Design review: an antibody Fv against an Acetoanaerobium DUF4829 protein

A loop tyrosine, met by side chains from two heavy-chain loops, is the landmark of this site on the DUF4829 domain-containing protein from Acetoanaerobium.

Target sequence: MENSEALKVLHHLEDLLKQEDNKAIYDLMTHDFKSRVGMDHYLRLEKYRLNLSLPLCLVHIYEASDEKMMLRVKQESKSDHESFANILFVKEEEMWKLSGVLT

Starting Fv: VH: QVQLVQSGAEVKKPGSSVKVSCKASGGTFSNNPVSWVRQAPGQGLEYLGEVIPSSGSTNYNKKFKGRVTITADKSTSTAYMELSSLRSEDTAVYYCARFDFSIEEFTYKFDYWGQGTMVTVSS VL: DVVMTQSPLSLPVTLGQPASISCRSSQSLLGFNGDDSLNWFQQRPGQSPRRLIYKASNRDSGVPDRFSGSGSGTDFTLKISRVEAEDVGVYYCMQEHNLRQTFGQGTKLEIK

A model of the two together, with the target as the first chain:
Amino acid sequence: MENSEALKVLHHLEDLLKQEDNKAIYDLMTHDFKSRVGMDHYLRLEKYRLNLSLPLCLVHIYEASDEKMMLRVKQESKSDHESFANILFVKEEEMWKLSGVLT
Amino acid sequence: QVQLVQSGAEVKKPGSSVKVSCKASGGTFSNNPVSWVRQAPGQGLEYLGEVIPSSGSTNYNKKFKGRVTITADKSTSTAYMELSSLRSEDTAVYYCARFDFSIEEFTYKFDYWGQGTMVTVSS
Amino acid sequence: DVVMTQSPLSLPVTLGQPASISCRSSQSLLGFNGDDSLNWFQQRPGQSPRRLIYKASNRDSGVPDRFSGSGSGTDFTLKISRVEAEDVGVYYCMQEHNLRQTFGQGTKLEIK
Repeated sequence: MENSEALKVLHHLEDLLKQEDNKAIYDLMTHDFKSRVGMDHYLRLEKYRLNLSLPLCLVHIYEASDEKMMLRVKQESKSDHESFANILFVKEEEMWKLSGVLT
Repeated sequence: QVQLVQSGAEVKKPGSSVKVSCKASGGTFSNNPVSWVRQAPGQGLEYLGEVIPSSGSTNYNKKFKGRVTITADKSTSTAYMELSSLRSEDTAVYYCARFDFSIEEFTYKFDYWGQGTMVTVSS
Repeated sequence: DVVMTQSPLSLPVTLGQPASISCRSSQSLLGFNGDDSLNWFQQRPGQSPRRLIYKASNRDSGVPDRFSGSGSGTDFTLKISRVEAEDVGVYYCMQEHNLRQTFGQGTKLEIK
């Protein structure tokens, strides 16, 4: 899959995180997530924060198809150990939606 | 179906190094991590680290950072774990494992383990 | 690192009776989407480990329905509703909340 598409999706998420625009991040969630978690609930609870430390650097694309994409990123670390995260995206109605984050 | 076959048992002296291989057959090799886990006699499982074969990206347990090197060779579908400066405490069975991401099912669905490689460190 | 603590470490069980194994993590394993990144493994004598449960409560393919997982956050339980002879072995919990997996100490299940 094209690294440029993965980078665009990742940079968009990163921009939303920099802006702390949690409403826009909620809109980036899948239909399934939104059917279980309303906007007000999402905005109020700490457990829904992604806990990603910026900046993010794309390290690997596990699988990239027209419908699904999982990225490994390096994230900022406050220790002398490297810190990584996996970020899962799925395509819904031609838009990449955030499906999971594993830090 | 995926099979992971490891190299044979090793007897090593303290201070030396060991390199264990893990050859994958069936399924896709490049895209998913190959993880290494060890088990000392009569003890539990301990994670060493992993490599993503396509990128060479690694992640190591900090306990072993500086002594462990995990690599992959895509052309032979083989991952390697090398442990240096061996001590008697490193005597263990070493396993490779894969938890394949299934795009169709959108989850980690597959759990594959090698048969294990006994490494004995003795003087 | 996330420390995983299992209890009991030794579990003698009468054949056909239930068994229960507890696993506690030093920090919450709950992800933003409500999934707990907690796995349960079985290691039968002389064999490689086999995953039984992923995401705290989902049985892996081919795992009998007598195995069930429950719990969230920091406290998790693996239950076997009716122990069979083939269930002898060591059971481990493992966290994948971060990308550096850690295992519990293991629980040795034996038929008494």

All structures and binding outcomes here are computed, not measured. Binder residues carry H: (heavy) or L: (light), and target residues have no prefix. Numbering runs sequentially along each chain. Each variant is built on and compared with the template, the best design so far.

Variant 1. Once L:Phe32→Arg + L:Leu99→Met is introduced, predicted binding weakens. In the template, L:Phe32 lies against a largely nonpolar patch including Met29, Phe33, Leu50 and Val101, while L:Leu99 meets Phe84, Ala85, Asn86 and Leu102. The variant cannot be placed reliably. A charged arginine probably suits that patch poorly, though the methionine may share the blame.

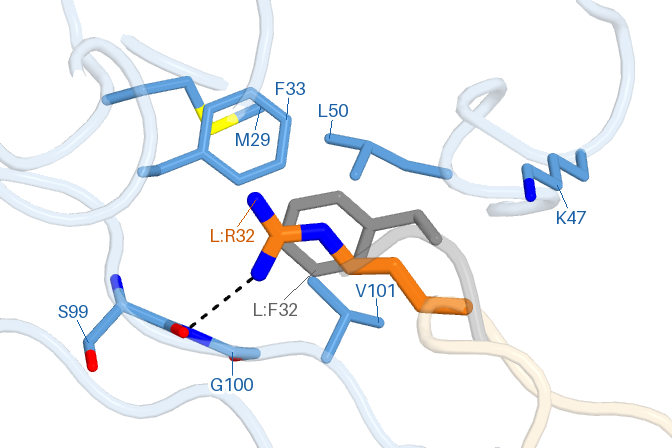
L:Phe32→Arg, with the old side chain gray, the new one orange, and target residues including Met29, Phe33 and Val101 blue. In every panel, a dashed line is a polar contact in that particular model; the text goes by what most predictions agree on, which may be fewer bonds.

Variant 2. The predicted effect of H:Asn31→Ser + L:Leu99→Val on binding is a reduction. The template's H:Asn31 rests on Tyr62 and hydrogen-bonds to its backbone, and L:Leu99 pairs with the backbone of Thr103. Both replacements are shorter and may fall short of their partners, but there is no dependable structure to confirm this.

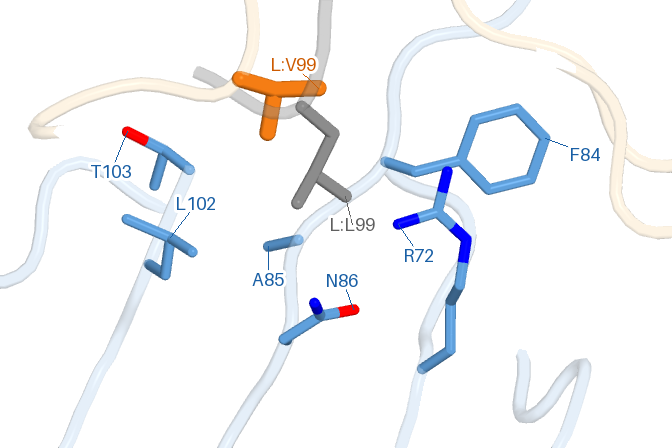
L:Leu99→Val beside Phe84, Asn86, Leu102 and Thr103.

Variant 3. If H:Asn31→Asp + L:Gly31→Lys is tested, it should come out behind the template. Aspartate lacks asparagine's side-chain hydrogen-bond donor, which could cost the bond to Tyr62. Lysine adds bulk and charge where glycine makes no steady contact. The binding geometry is uncertain, so either could be responsible.

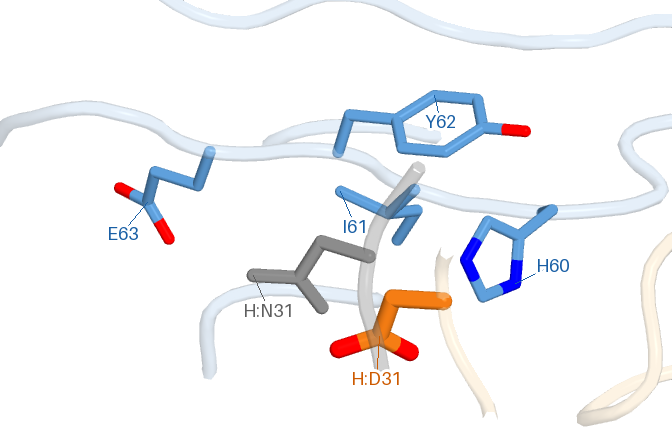
H:Asn31→Asp beside His60, Tyr62 and Glu63.

Variant 4. Here H:Phe101→Leu + L:Asn98→Gln is evaluated, and the result is a tighter predicted binder. H:Leu101, in CDR-H3, keeps phenylalanine's contact with Met70 and adds Tyr62, suggesting that a branched aliphatic side chain fits between them. L:Gln98 only grazes Thr103, as asparagine does. Elsewhere, L:Phe32 gains a backbone hydrogen bond to Arg36. The credit cannot be divided, and both substitutions enter the template.

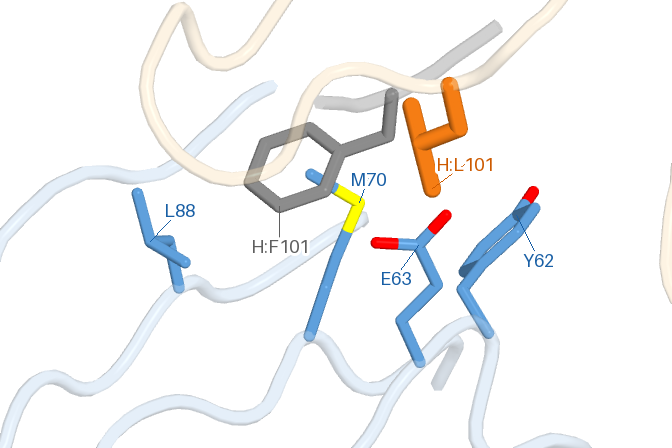
H:Phe101→Leu beside Tyr62, Met70 and Leu88.

Variant 5. H:Pro33→Leu + H:Ile103→Tyr on this target: a large predicted impairment. In the template, H:Pro33 sits against Tyr62, and H:Ile103 against Glu63, Lys68, Met69 and Leu88. Larger side chains may crowd both spots, and losing proline may loosen CDR-H1, but no trustworthy complex emerges to show it.

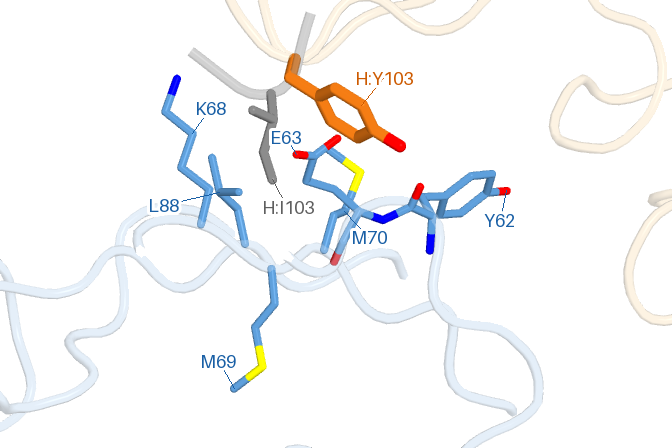
H:Ile103→Tyr beside Glu63, Lys68, Met69 and Leu88.

Variant 6. With H:Asn59→Ser + L:Gln98→Gly introduced, the modelled interaction weakens. H:Ser59 trades a faint touch on Arg72 for packing against Phe84, and L:Gly98 only skims Ser83, Phe84 and Thr103. Contacts appear elsewhere with Tyr48, His81 and Asn86, but H:Pro33 leaves Tyr62, and L:Phe32 loses Ser99 and its bond to Arg36. The losses apparently outweigh the gains.

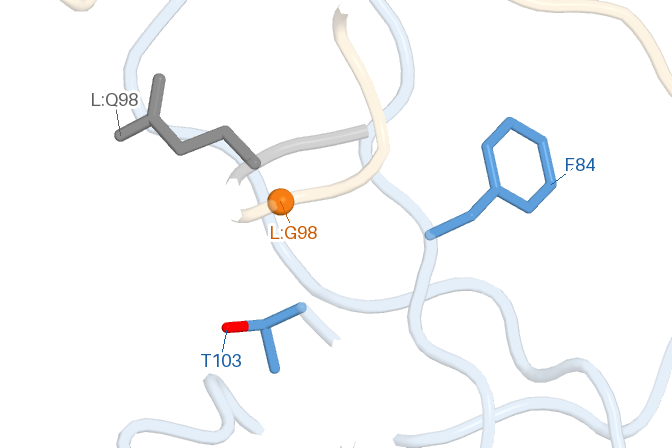
L:Gln98→Gly near Phe84 and Thr103, with the old binder laid onto the new pose.

Variant 7. The expected effect of H:Glu50→Trp + H:Tyr108→Gln is a large reduction in binding. The template's H:Glu50 forms a salt bridge with Arg72, while H:Tyr108 leans on Tyr62 and hydrogen-bonds to it and to Asn86. No pose is convincing. Tryptophan cannot supply the charge, nor glutamine the ring, so both plausibly contribute.

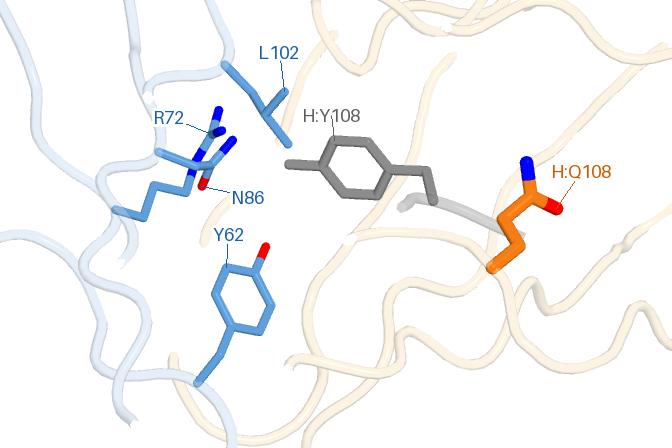
H:Tyr108→Gln among Tyr62, Arg72, Asn86 and Leu102.

Variant 8. If tested, H:Leu101→Met + L:Leu99→Trp should trail the template. H:Met101 keeps Met70 but loses Tyr62. L:Trp99, seemingly too large for leucine's place by Phe84 and Leu102, lies on His81 and Ser83 instead. The H:Pro33 contact with Tyr62 and the bond to Arg36 also go, although other binder residues pick up Phe84 and Thr103.

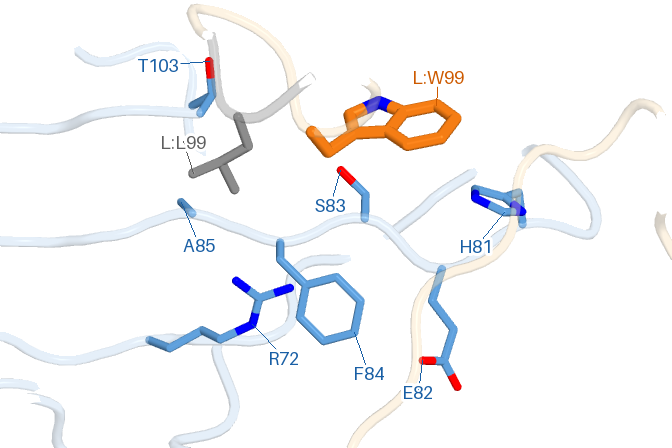
L:Leu99→Trp beside His81, Ser83, Phe84 and Thr103.

Variant 9. The pair under evaluation is H:Thr58→Ala + L:Phe32→Met, and it is predicted to bind more tightly. L:Met32 retains Met29, Leu98, Ser99, Gly100 and the backbone bond to Arg36, but gives up Phe33, Leu50 and Val101. H:Ala58, like threonine, stays at the margin by Phe84. Elsewhere, H:Asn31 regains its bond to the Tyr62 backbone and L:Leu99 settles against Thr103. Flexible methionine may let the whole Fv seat better, though it is not tested alone. Both substitutions are carried forward.

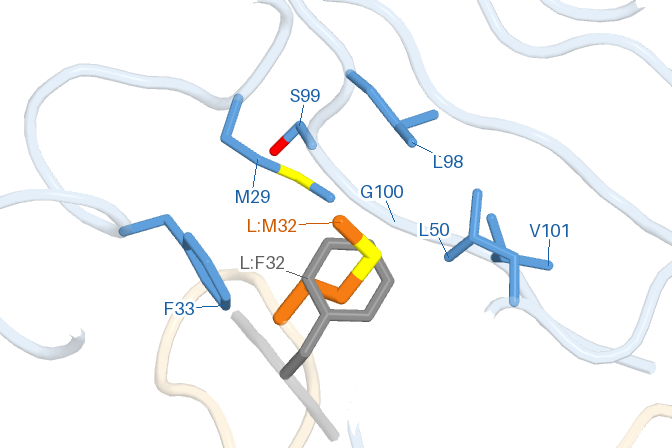
L:Phe32→Met beside Met29, Phe33, Leu98 and Gly100.

Variant 10. H:Asn31→Phe + H:Ser57→Leu: a severe impairment is expected. The template's H:Asn31 hydrogen-bonds to His60 and the Tyr62 backbone, which a phenyl ring cannot do. H:Ser57 just brushes Val59, Arg72 and Phe84, where leucine might not fit. Without a reliable pose, both explanations remain tentative.

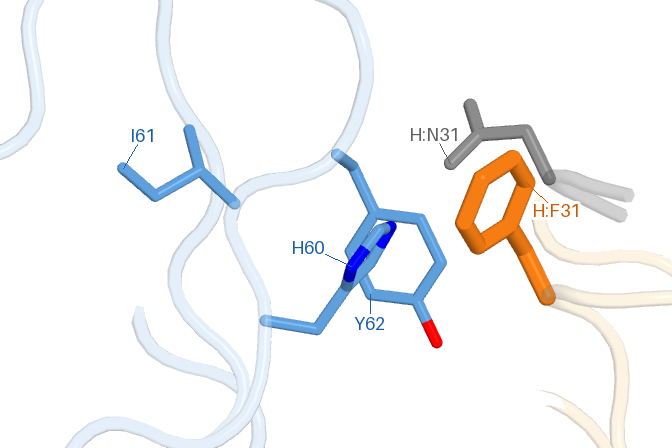
H:Asn31→Phe beside His60, Ile61 and Tyr62.

Variant 11. Once H:Ile103→Met + L:His97→Phe is in place, computed binding weakens. H:Met103 keeps Glu63 and Lys68 and adds a backbone hydrogen bond to Lys68. L:Phe97 grazes Leu102, as histidine does, and also Thr103. These contacts do not explain the decline.

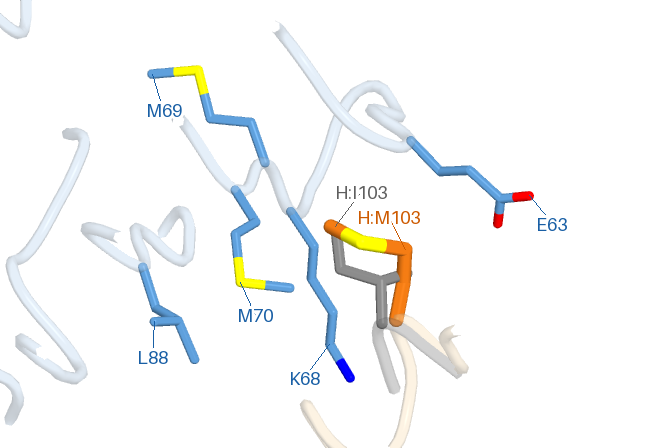
H:Ile103→Met beside Glu63, Lys68 and Met70.

Variant 12. Judged against the template, H:Leu101→Asn + L:Asn33→His reduces predicted binding. Polar H:Asn101 holds Met70 but drops Tyr62, echoing phenylalanine and methionine at this position. L:His33 exchanges a backbone-to-backbone hydrogen bond with Ser99 for glancing contact with Asp32, Arg36 and Ser99. H:Asn31 also loses its bond to Tyr62, so both chains may contribute.

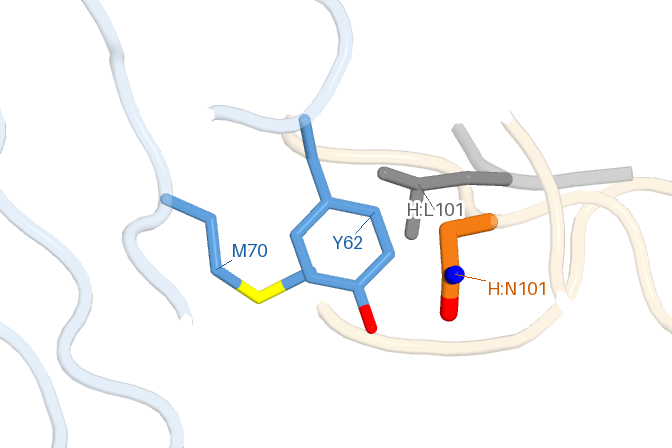
H:Leu101→Asn beside Tyr62 and Met70.

Variant 13. If H:Ser54→Gly + L:Glu96→Ser is tested, it should finish far behind the template. Glycine removes serine's hydroxyl, and the hydrogen bond to His60 disappears. L:Ser96, like glutamate, scarcely reaches Leu102. H:Asn31 loses its bond to Tyr62 and L:Leu99 parts from Leu102, and new CDR-H3 contacts with Met70 and Val101 seem not to compensate.

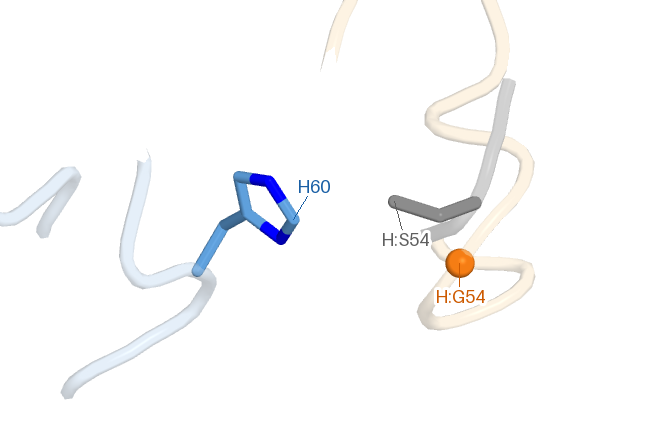
H:Ser54→Gly beside His60.

Variant 14. Here H:Ile103→Val + L:Asp36→Asn is evaluated, and the modelled binder is tighter. The smaller H:Val103 still meets Glu63 and Lys68. L:Asn36 removes a charge at a position with no steady target contact before or after, and H:Asn31 loses its bond to Tyr62. The contacts leave the gain unexplained. Both substitutions join the template.

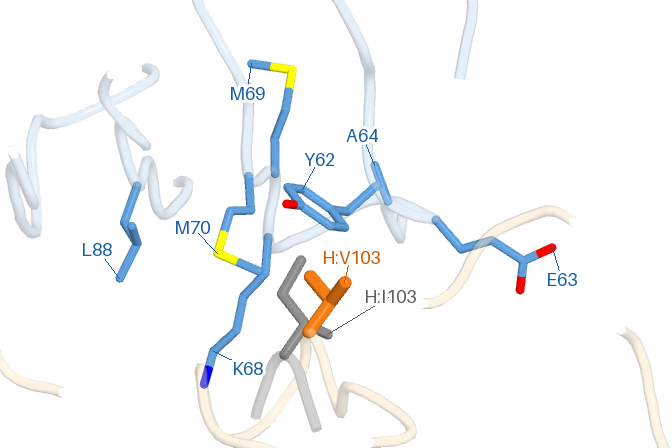
H:Ile103→Val beside Glu63, Lys68, Met70 and Leu88.

Variant 15. H:Ile52→Asn + L:Leu99→Asp on this target: a large predicted loss. H:Ile52 covers His60, Tyr62 and Arg72, whereas asparagine only brushes Arg72. L:Asp99 gives up leucine's packing and backbone bond, keeping just a faint touch on Thr103. The Fv shifts, gaining CDR-H3 contacts with Met70, Gly100 and Val101 but losing the Arg72 salt bridge and packing against Tyr62 and His81. Both positions probably need nonpolar bulk.

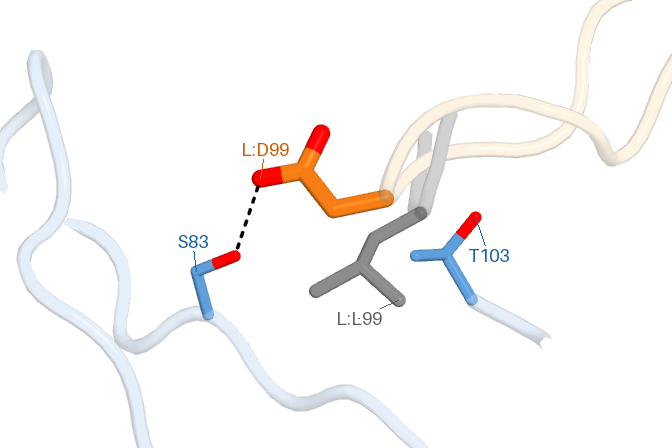
L:Leu99→Asp near Ser83 and Thr103, with the old binder laid onto the new pose.

The best design is variant 14, predicted to bind far better than the starting Fv. It carries H:Thr58→Ala + H:Phe101→Leu + H:Ile103→Val + L:Phe32→Met + L:Asp36→Asn + L:Asn98→Gln.

Final Fv: VH: QVQLVQSGAEVKKPGSSVKVSCKASGGTFSNNPVSWVRQAPGQGLEYLGEVIPSSGSANYNKKFKGRVTITADKSTSTAYMELSSLRSEDTAVYYCARFDLSVEEFTYKFDYWGQGTMVTVSS VL: DVVMTQSPLSLPVTLGQPASISCRSSQSLLGMNGDNSLNWFQQRPGQSPRRLIYKASNRDSGVPDRFSGSGSGTDFTLKISRVEAEDVGVYYCMQEHQLRQTFGQGTKLEIK

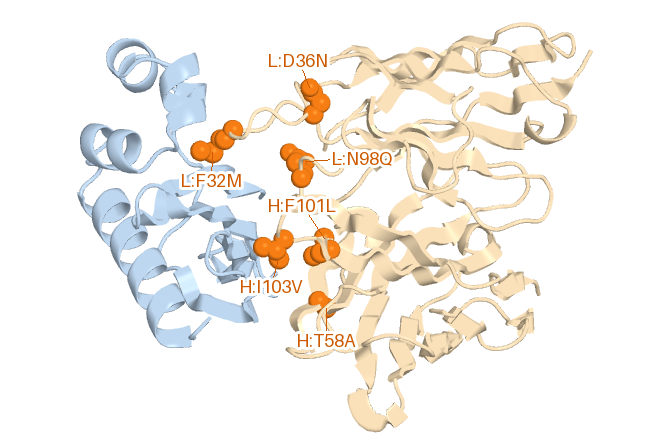
The whole final complex, with the target pale blue, the binder pale orange, and side chains that differ from the start as orange spheres.

The predictions favor compact nonpolar side chains around Tyr62: H:Pro33, H:Ile52 and H:Leu101, which also reaches Met70. Nearby, H:Val103 meets Glu63 and Lys68, and H:Phe106 covers Lys68, Met70, Leu88 and Val90. The favored polar partners are acidic H:Glu50 for Arg72, and the hydroxyl of H:Ser54 and amide of H:Asn31 by His60. On the light chain, they favor flexible, nonpolar L:Met32 against Met29, L:Asn33 paired with the Ser99 backbone, and L:Leu99 between Phe84 and Leu102.

Because substitutions come in pairs, each single-position preference is an inference. Within that limit, the predictions argue against bulky aromatics in place of H:Asn31, H:Glu50 or H:Val103, against charge in the nonpolar patches, and against replacing L:Leu99, where variants with methionine, valine, tryptophan and aspartate all fall behind.